Target, a putative pre-16S rRNA nuclease from Candidatus Schekmanbacteria (possibly a single domain of it): MRILGLDIGDRFIGVALSDESGIIASGLETIKRTRIEEDSRKLKELIDKHEVKEIVYGIPKNLYGGIGEQGEKTLKFIEHLKKSIDIQMNPWDERFTSKEAERVLIEKGIRREKRKQMRDRLSAVLILQGYLDSKKTYNL

Starting binder, a 76-residue minibinder: SRIEELRHLISVSEELLAFLREMMPEYRVEIAKARGRSAELYAIFRPALAEATALYRHFQRALRYYKRKLREALAQ

The two are predicted to dock like this:
């Protein structure tokens, strides 16, 4: 049973994949976003290829624990995915403090396209690994 | 194939390790710059370095795991 982890950004989707036993999350790839239909098609190909049974996706929270502008964009994307992809999709609280540090470096003019793609892939791994660890705790 | 998948996961893990090796010194530079000058930037980069270090250890573990699985698959 495999679980796919997603960090859904404006330009990129970071993708992580669990091992068959659901113990270890690894980076799989980064999808460069174009149109939502094309993004969905690429995700469906990965789901079919790896026999994925579940998606977990990151939802950033604002200071009040609510869903901010980025969270709303994520939910909109997920609603679209559900139209063509019929597997369980669960939110997970995004906890990538290096994502904030990377944003500060970008604002200072230290920008690389590869850096953004790798950042998003790391975030997807953290999302998926946190989810896998939480399931292990509940199964005890 | 399972062998092709394992080789891909190994390759991606190595890419992420290389990226983390680039990130961590940059965070150390920003921590040093912020110390005594910007509590806000220090509070951003200090935890970021700790997280990057933990991720580095995670991918080292994942890499060892996938390399072992690849060796097992090739021996069959």

The binder laid two helices across the target. Much of the site was helical, running from S98 to K108 and from R115 to Q129, with F96 and T97 in an adjoining loop. The rest included the strand from A25 to L28 and nearby R2, I24 and H50. Each step made a replacement in the parent, the best design up to that point. All structures and binding effects here are model predictions, and experiments might show something different.

F45→M was predicted to be neutral for binding. In the binder's second helix, F45 had rested on the target's A101, V104 and L105. Methionine kept A101 and L105 but let go of V104, and the binder's E30 lost its salt bridge to the target's K108. A flexible hydrophobic chain apparently served as well as the ring, and the parent stayed.

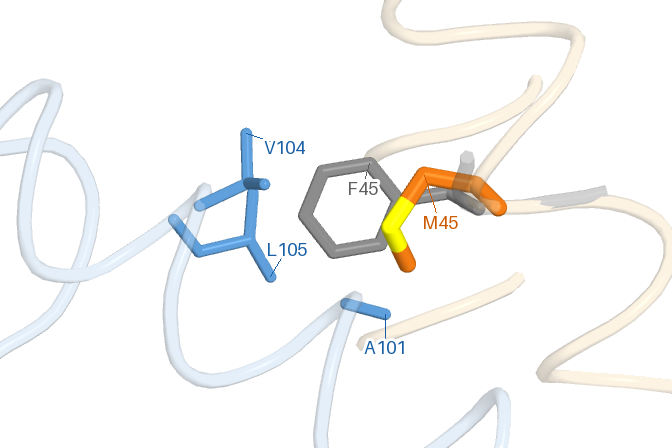
F45→M beside the target's A101, V104 and L105, with the old side chain in gray, the new one in orange and target residues in blue. Here and below, any dashes link polar atoms that lie close in one sampled model; a bond that most other predictions lack is treated as absent in the text.

Carrying L55→F, the binder was expected to bind about as well as the parent. This second-helix leucine had touched the target's L126. The ring reached L122 as well, but the binder's E51 lost its own contact with L126, so the extra bulk may only have redistributed the packing. Leucine stayed.

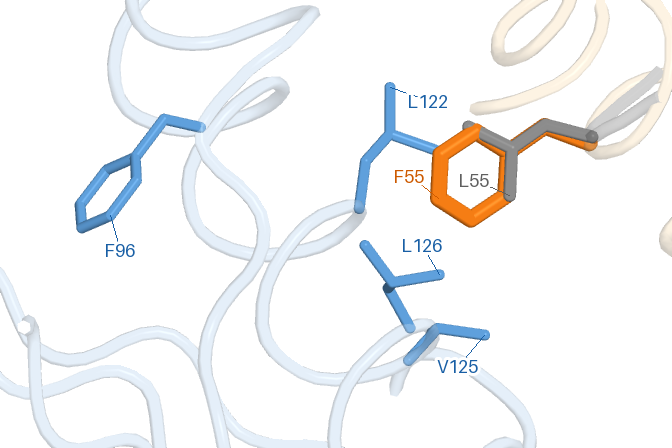
L55→F with the target's F96, L122, V125 and L126.

M23→K underperformed the parent in the prediction and was dropped. From the first helix, methionine had lain against the target's E102 and L122. The lysine variant could not be placed reliably, so its contacts were unknown. A charge may have been unwelcome beside L122 and the nearby R115.

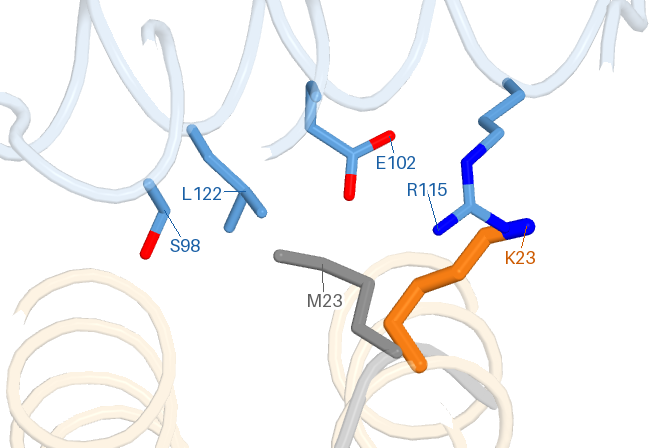
M23→K, overlaid on the parent's pose, with the target's S98, E102, R115 and L122.

With E5→Y applied, modelled binding weakened, and glutamate was kept. Early in the first helix, E5 had formed a salt bridge with the target's R2 and leaned on H50. Tyrosine offered just a hydrogen bond to that arginine, probably a poor substitute for the charge pair and the packing.

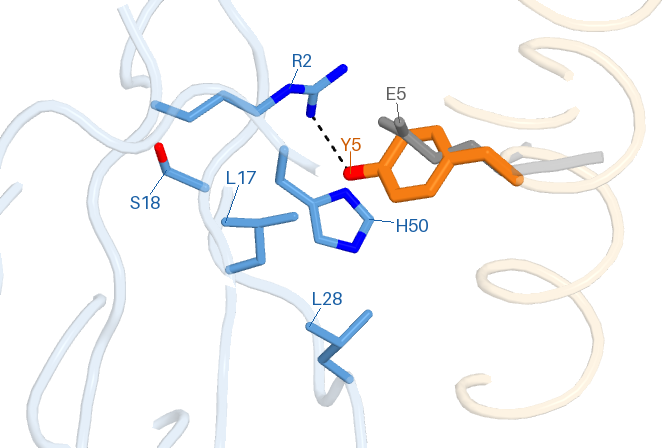
E5→Y with the target's R2, L28 and H50.

E51→K was computed to be unfavorable and was discarded. This second-helix glutamate had hydrogen-bonded to the side chains and backbone of the target's T97 and S98, while lying against F96 and L126. No dependable pose emerged for lysine, whose charged amine cannot accept hydrogen bonds as a carboxylate does.

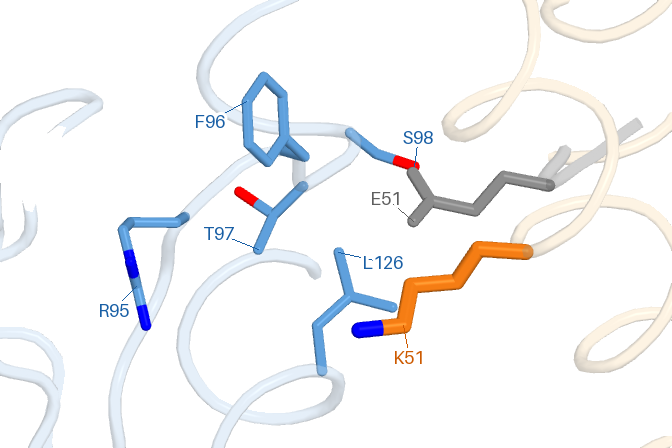
E51→K with the target's F96, T97, S98 and L126.

With I44→V, the binder was predicted to be no different in strength from the parent, which remained. In the second helix, I44 had covered the target's E100, A101 and V104. The shorter valine missed V104, suggesting that this contact mattered little.

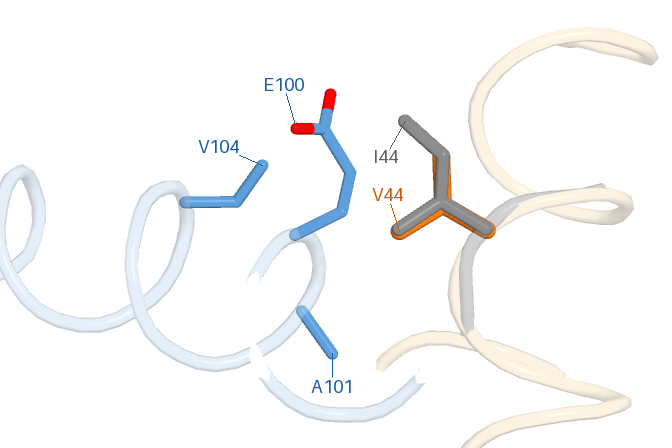
I44→V with the target's E100, A101 and V104.

L16→D outperformed the parent by a large predicted margin and became the new parent. Midway along the first helix, leucine had pressed against the target's R121 and L122. Aspartate kept the L122 contact and formed a salt bridge with R121, which the binder's E15 also engaged. Answering the arginine's charge probably suited this spot better than covering it with a hydrocarbon. Farther off, the binder's E5 gained a hydrogen bond to the target's H50, and its Y65 met the target's D19.

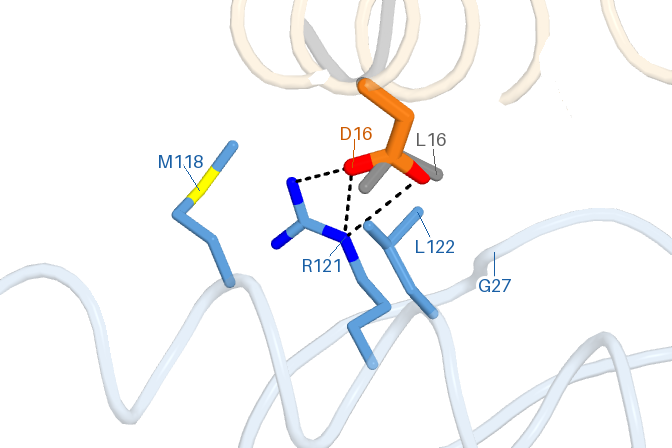
L16→D with the target's G27, M118, R121 and L122.

When A48→L was applied, predicted binding fell, so alanine stayed. This small second-helix residue had sat against the target's S98. Leucine met A101 and L105 instead, while the binder's Y27 lost its contact with A101 and its hydrogen bond to E102. The larger side chain seemed to crowd its neighbors.

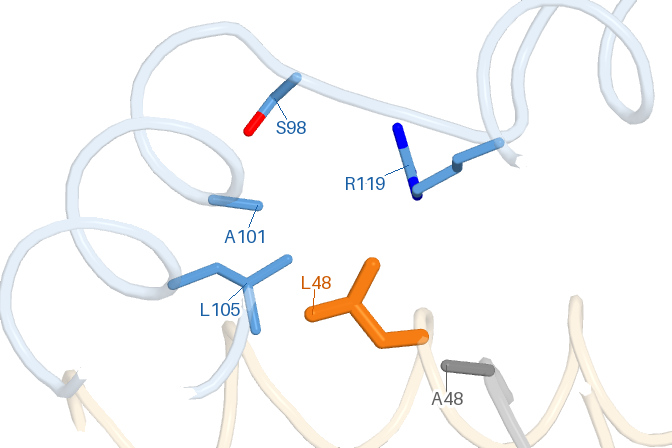
A48→L with the target's S98, A101 and L105.

L55→S was unfavorable in the model and was not kept. In this parent, leucine touched the target's L122 and L126, whereas serine only grazed L126. Since phenylalanine had been tolerated, the position probably needed enough nonpolar bulk to reach these leucines.

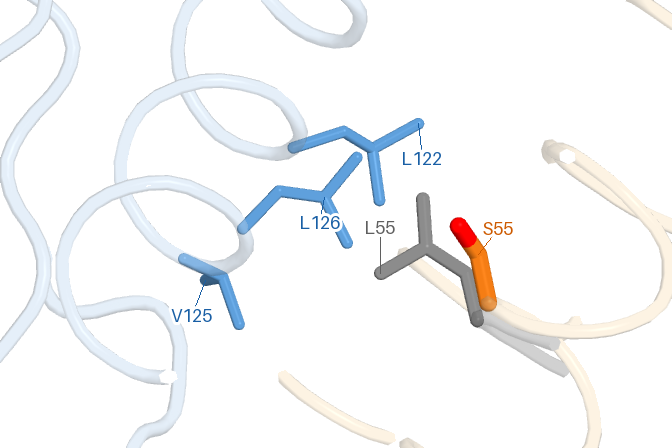
L55→S with the target's L122, V125 and L126.

A binder carrying I44→E was expected to bind much like the parent, so isoleucine remained. Glutamate kept the contacts with the target's E100 and A101, lost V104 and added a hydrogen bond to the A101 backbone. It also brought a like charge close to E100. Together with the valine result, this suggested a permissive position.

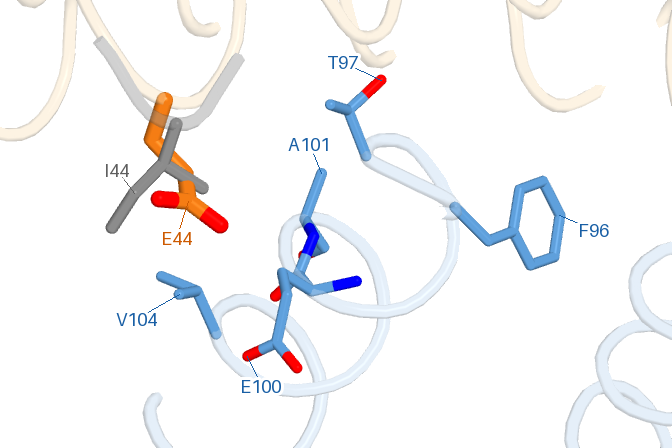
I44→E with the target's E100, A101 and V104.

E51→A fell short of the parent in predicted binding and was set aside. Alanine still touched the target's F96, but gave up L126 and the hydrogen bonds to the side chain and backbone of S98. Even without a charge reversal, losing these interactions appeared costly.

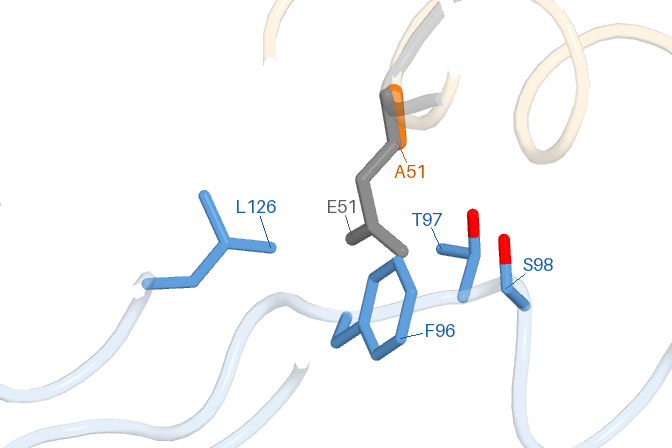
E51→A with the target's F96, T97, S98 and L126.

With E51→D in place, computed binding weakened, and glutamate stayed. Aspartate hydrogen-bonded to the target's T97 but lost S98, F96 and L126. Negative charge alone was therefore not enough, and glutamate's extra methylene probably supplied the necessary reach.

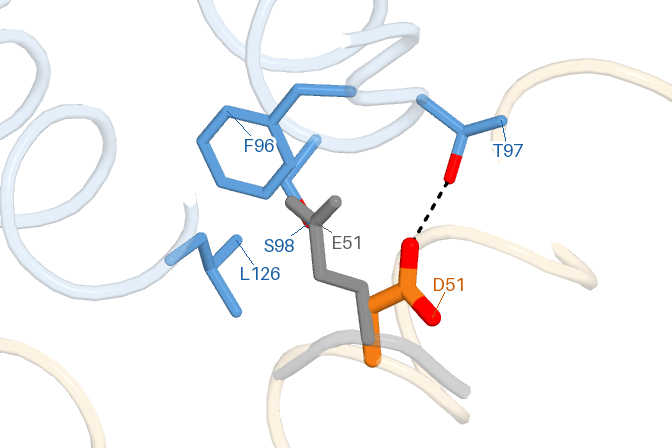
E51→D with the target's F96, T97, S98 and L126.

L9→H was predicted to be unfavorable and was dropped. This first-helix leucine had only brushed the target's S26, G27 and L28. Histidine gained a hydrogen bond to S26, while the binder's E5 no longer rested on the target's H50. The contacts did not clearly explain the decline.

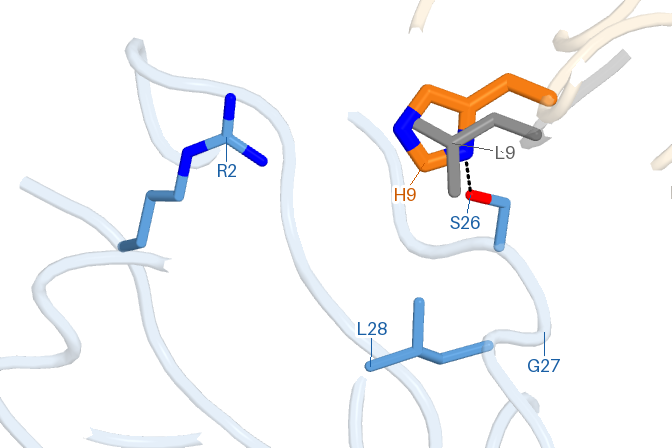
L9→H with the target's S26, G27 and L28.

Carrying Y65→F, the binder probably bound no differently, according to the model, and tyrosine was retained. Late in the second helix, Y65 had lain on the target's D19 and I24 and hydrogen-bonded to D19. Phenylalanine preserved the packing without that bond, so the hydroxyl seemed dispensable.

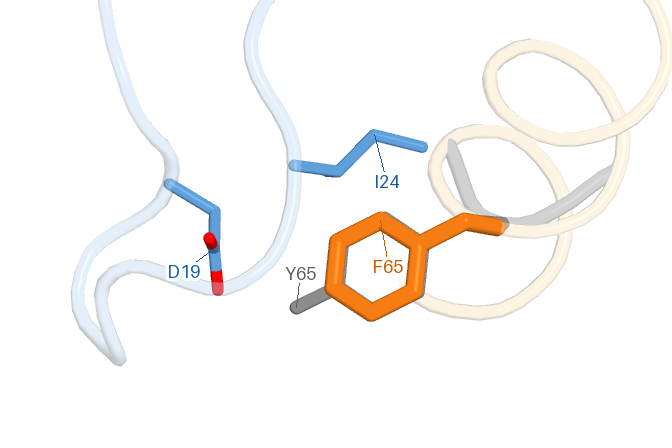
Y65→F with the target's D19 and I24.

D16→Y stood far below the parent in predicted binding, and aspartate was kept. Tyrosine spread over the target's G27, M118, R121 and L122, but exchanged the R121 salt bridge for a hydrogen bond. The binder's E5 and H8 also lost their hold on the target's H50 and L28, respectively. The ring may have nudged the first helix out of place, and, like leucine, it could not answer the arginine's charge.

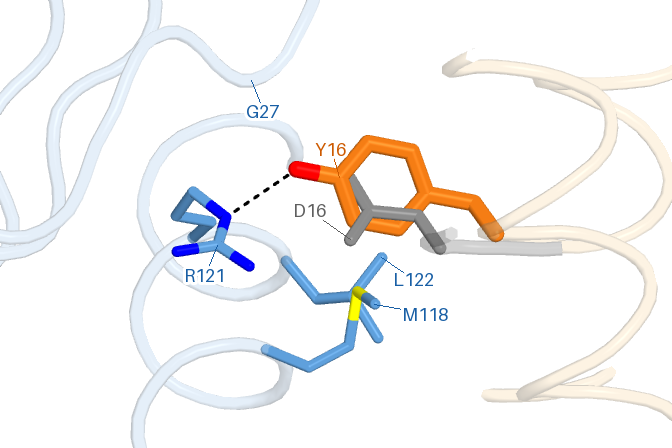
D16→Y with the target's G27, M118, R121 and L122.

When Y66→L was applied, modelled binding strengthened, and this design became the parent. In the second helix, tyrosine had rested on the target's S26 and hydrogen-bonded to it, whereas leucine scarcely reached it. Elsewhere, the binder's L9 settled onto the target's L28. The binder's R2 paired with the target's E20 and neared the target's own R2, though both had also happened in variants that were not kept. Removing the ring may have let the helices seat better, but the local contacts did not explain the gain.

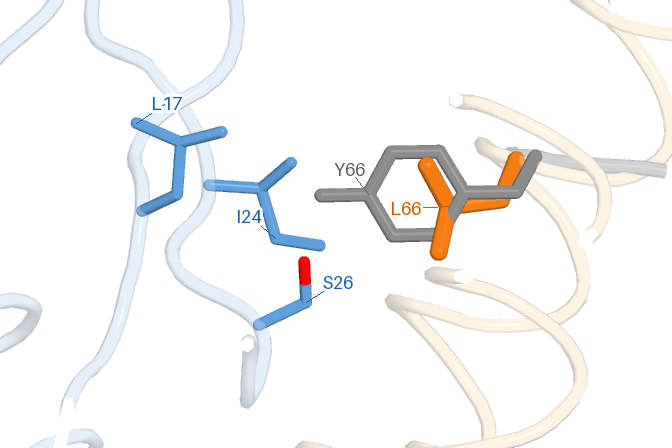
Y66→L with the target's L17, I24 and S26.

F59→D was computed to be neutral, and phenylalanine stayed. From the second helix, the ring had packed against the target's L122 and V125, which aspartate hardly reached. The contacts left it unclear why losing this hydrophobic packing carried no evident cost.

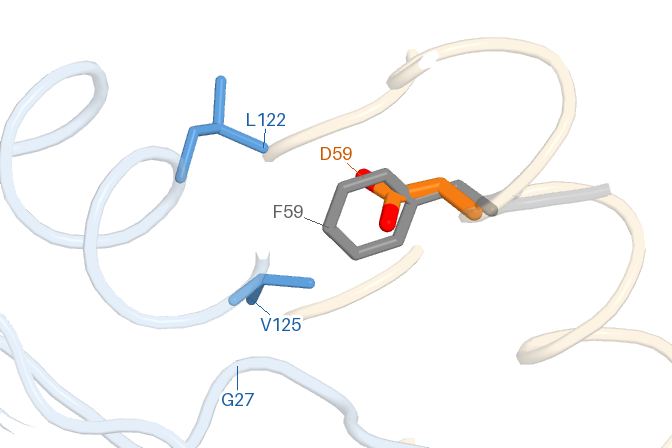
F59→D with the target's G27, L122 and V125.

The best design overall carried L16→D+Y66→L. It had a confidently modelled interface and was predicted to bind far better than the starting binder.

Final binder: SRIEELRHLISVSEEDLAFLREMMPEYRVEIAKARGRSAELYAIFRPALAEATALYRHFQRALRYLKRKLREALAQ

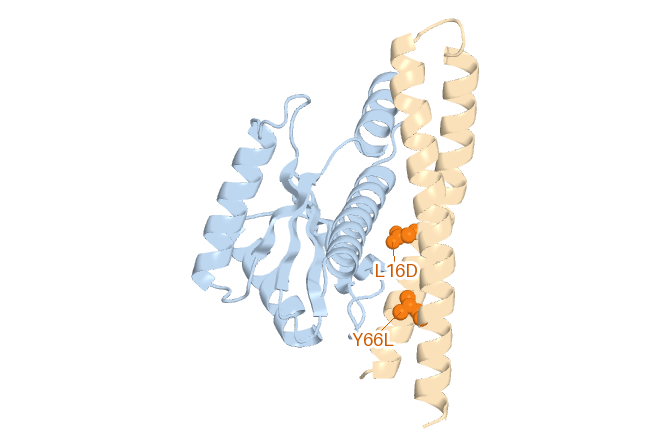
The final complex, with the target in pale blue, the binder in pale orange and the side chains from L16→D+Y66→L as orange spheres.

Against this target, the predictions favored well-placed acidic side chains around a hydrophobic patch. The binder's interface relied on aspartate at 16 facing the target's R121, glutamate at 51 reaching S98, and glutamate at 5 pairing with the target's R2. Around the target's L122 and L126, the predictions favored methionine over lysine at binder position 23, and leucine or phenylalanine at 55. Elsewhere on the binder, they preferred a small residue at 48 and leucine at 9 and 66. Positions 44, 45, 59 and 65 tolerated the replacements tried, without predicted gain.

The choices to avoid were uncharged bulk at 16, tyrosine at 5, histidine at 9, lysine at 23, leucine at 48, serine at 55, and shortening or reversing the charge of E51. More packing or a new hydrogen bond did not reliably improve predicted binding, particularly when neighboring binder residues lost their own contacts.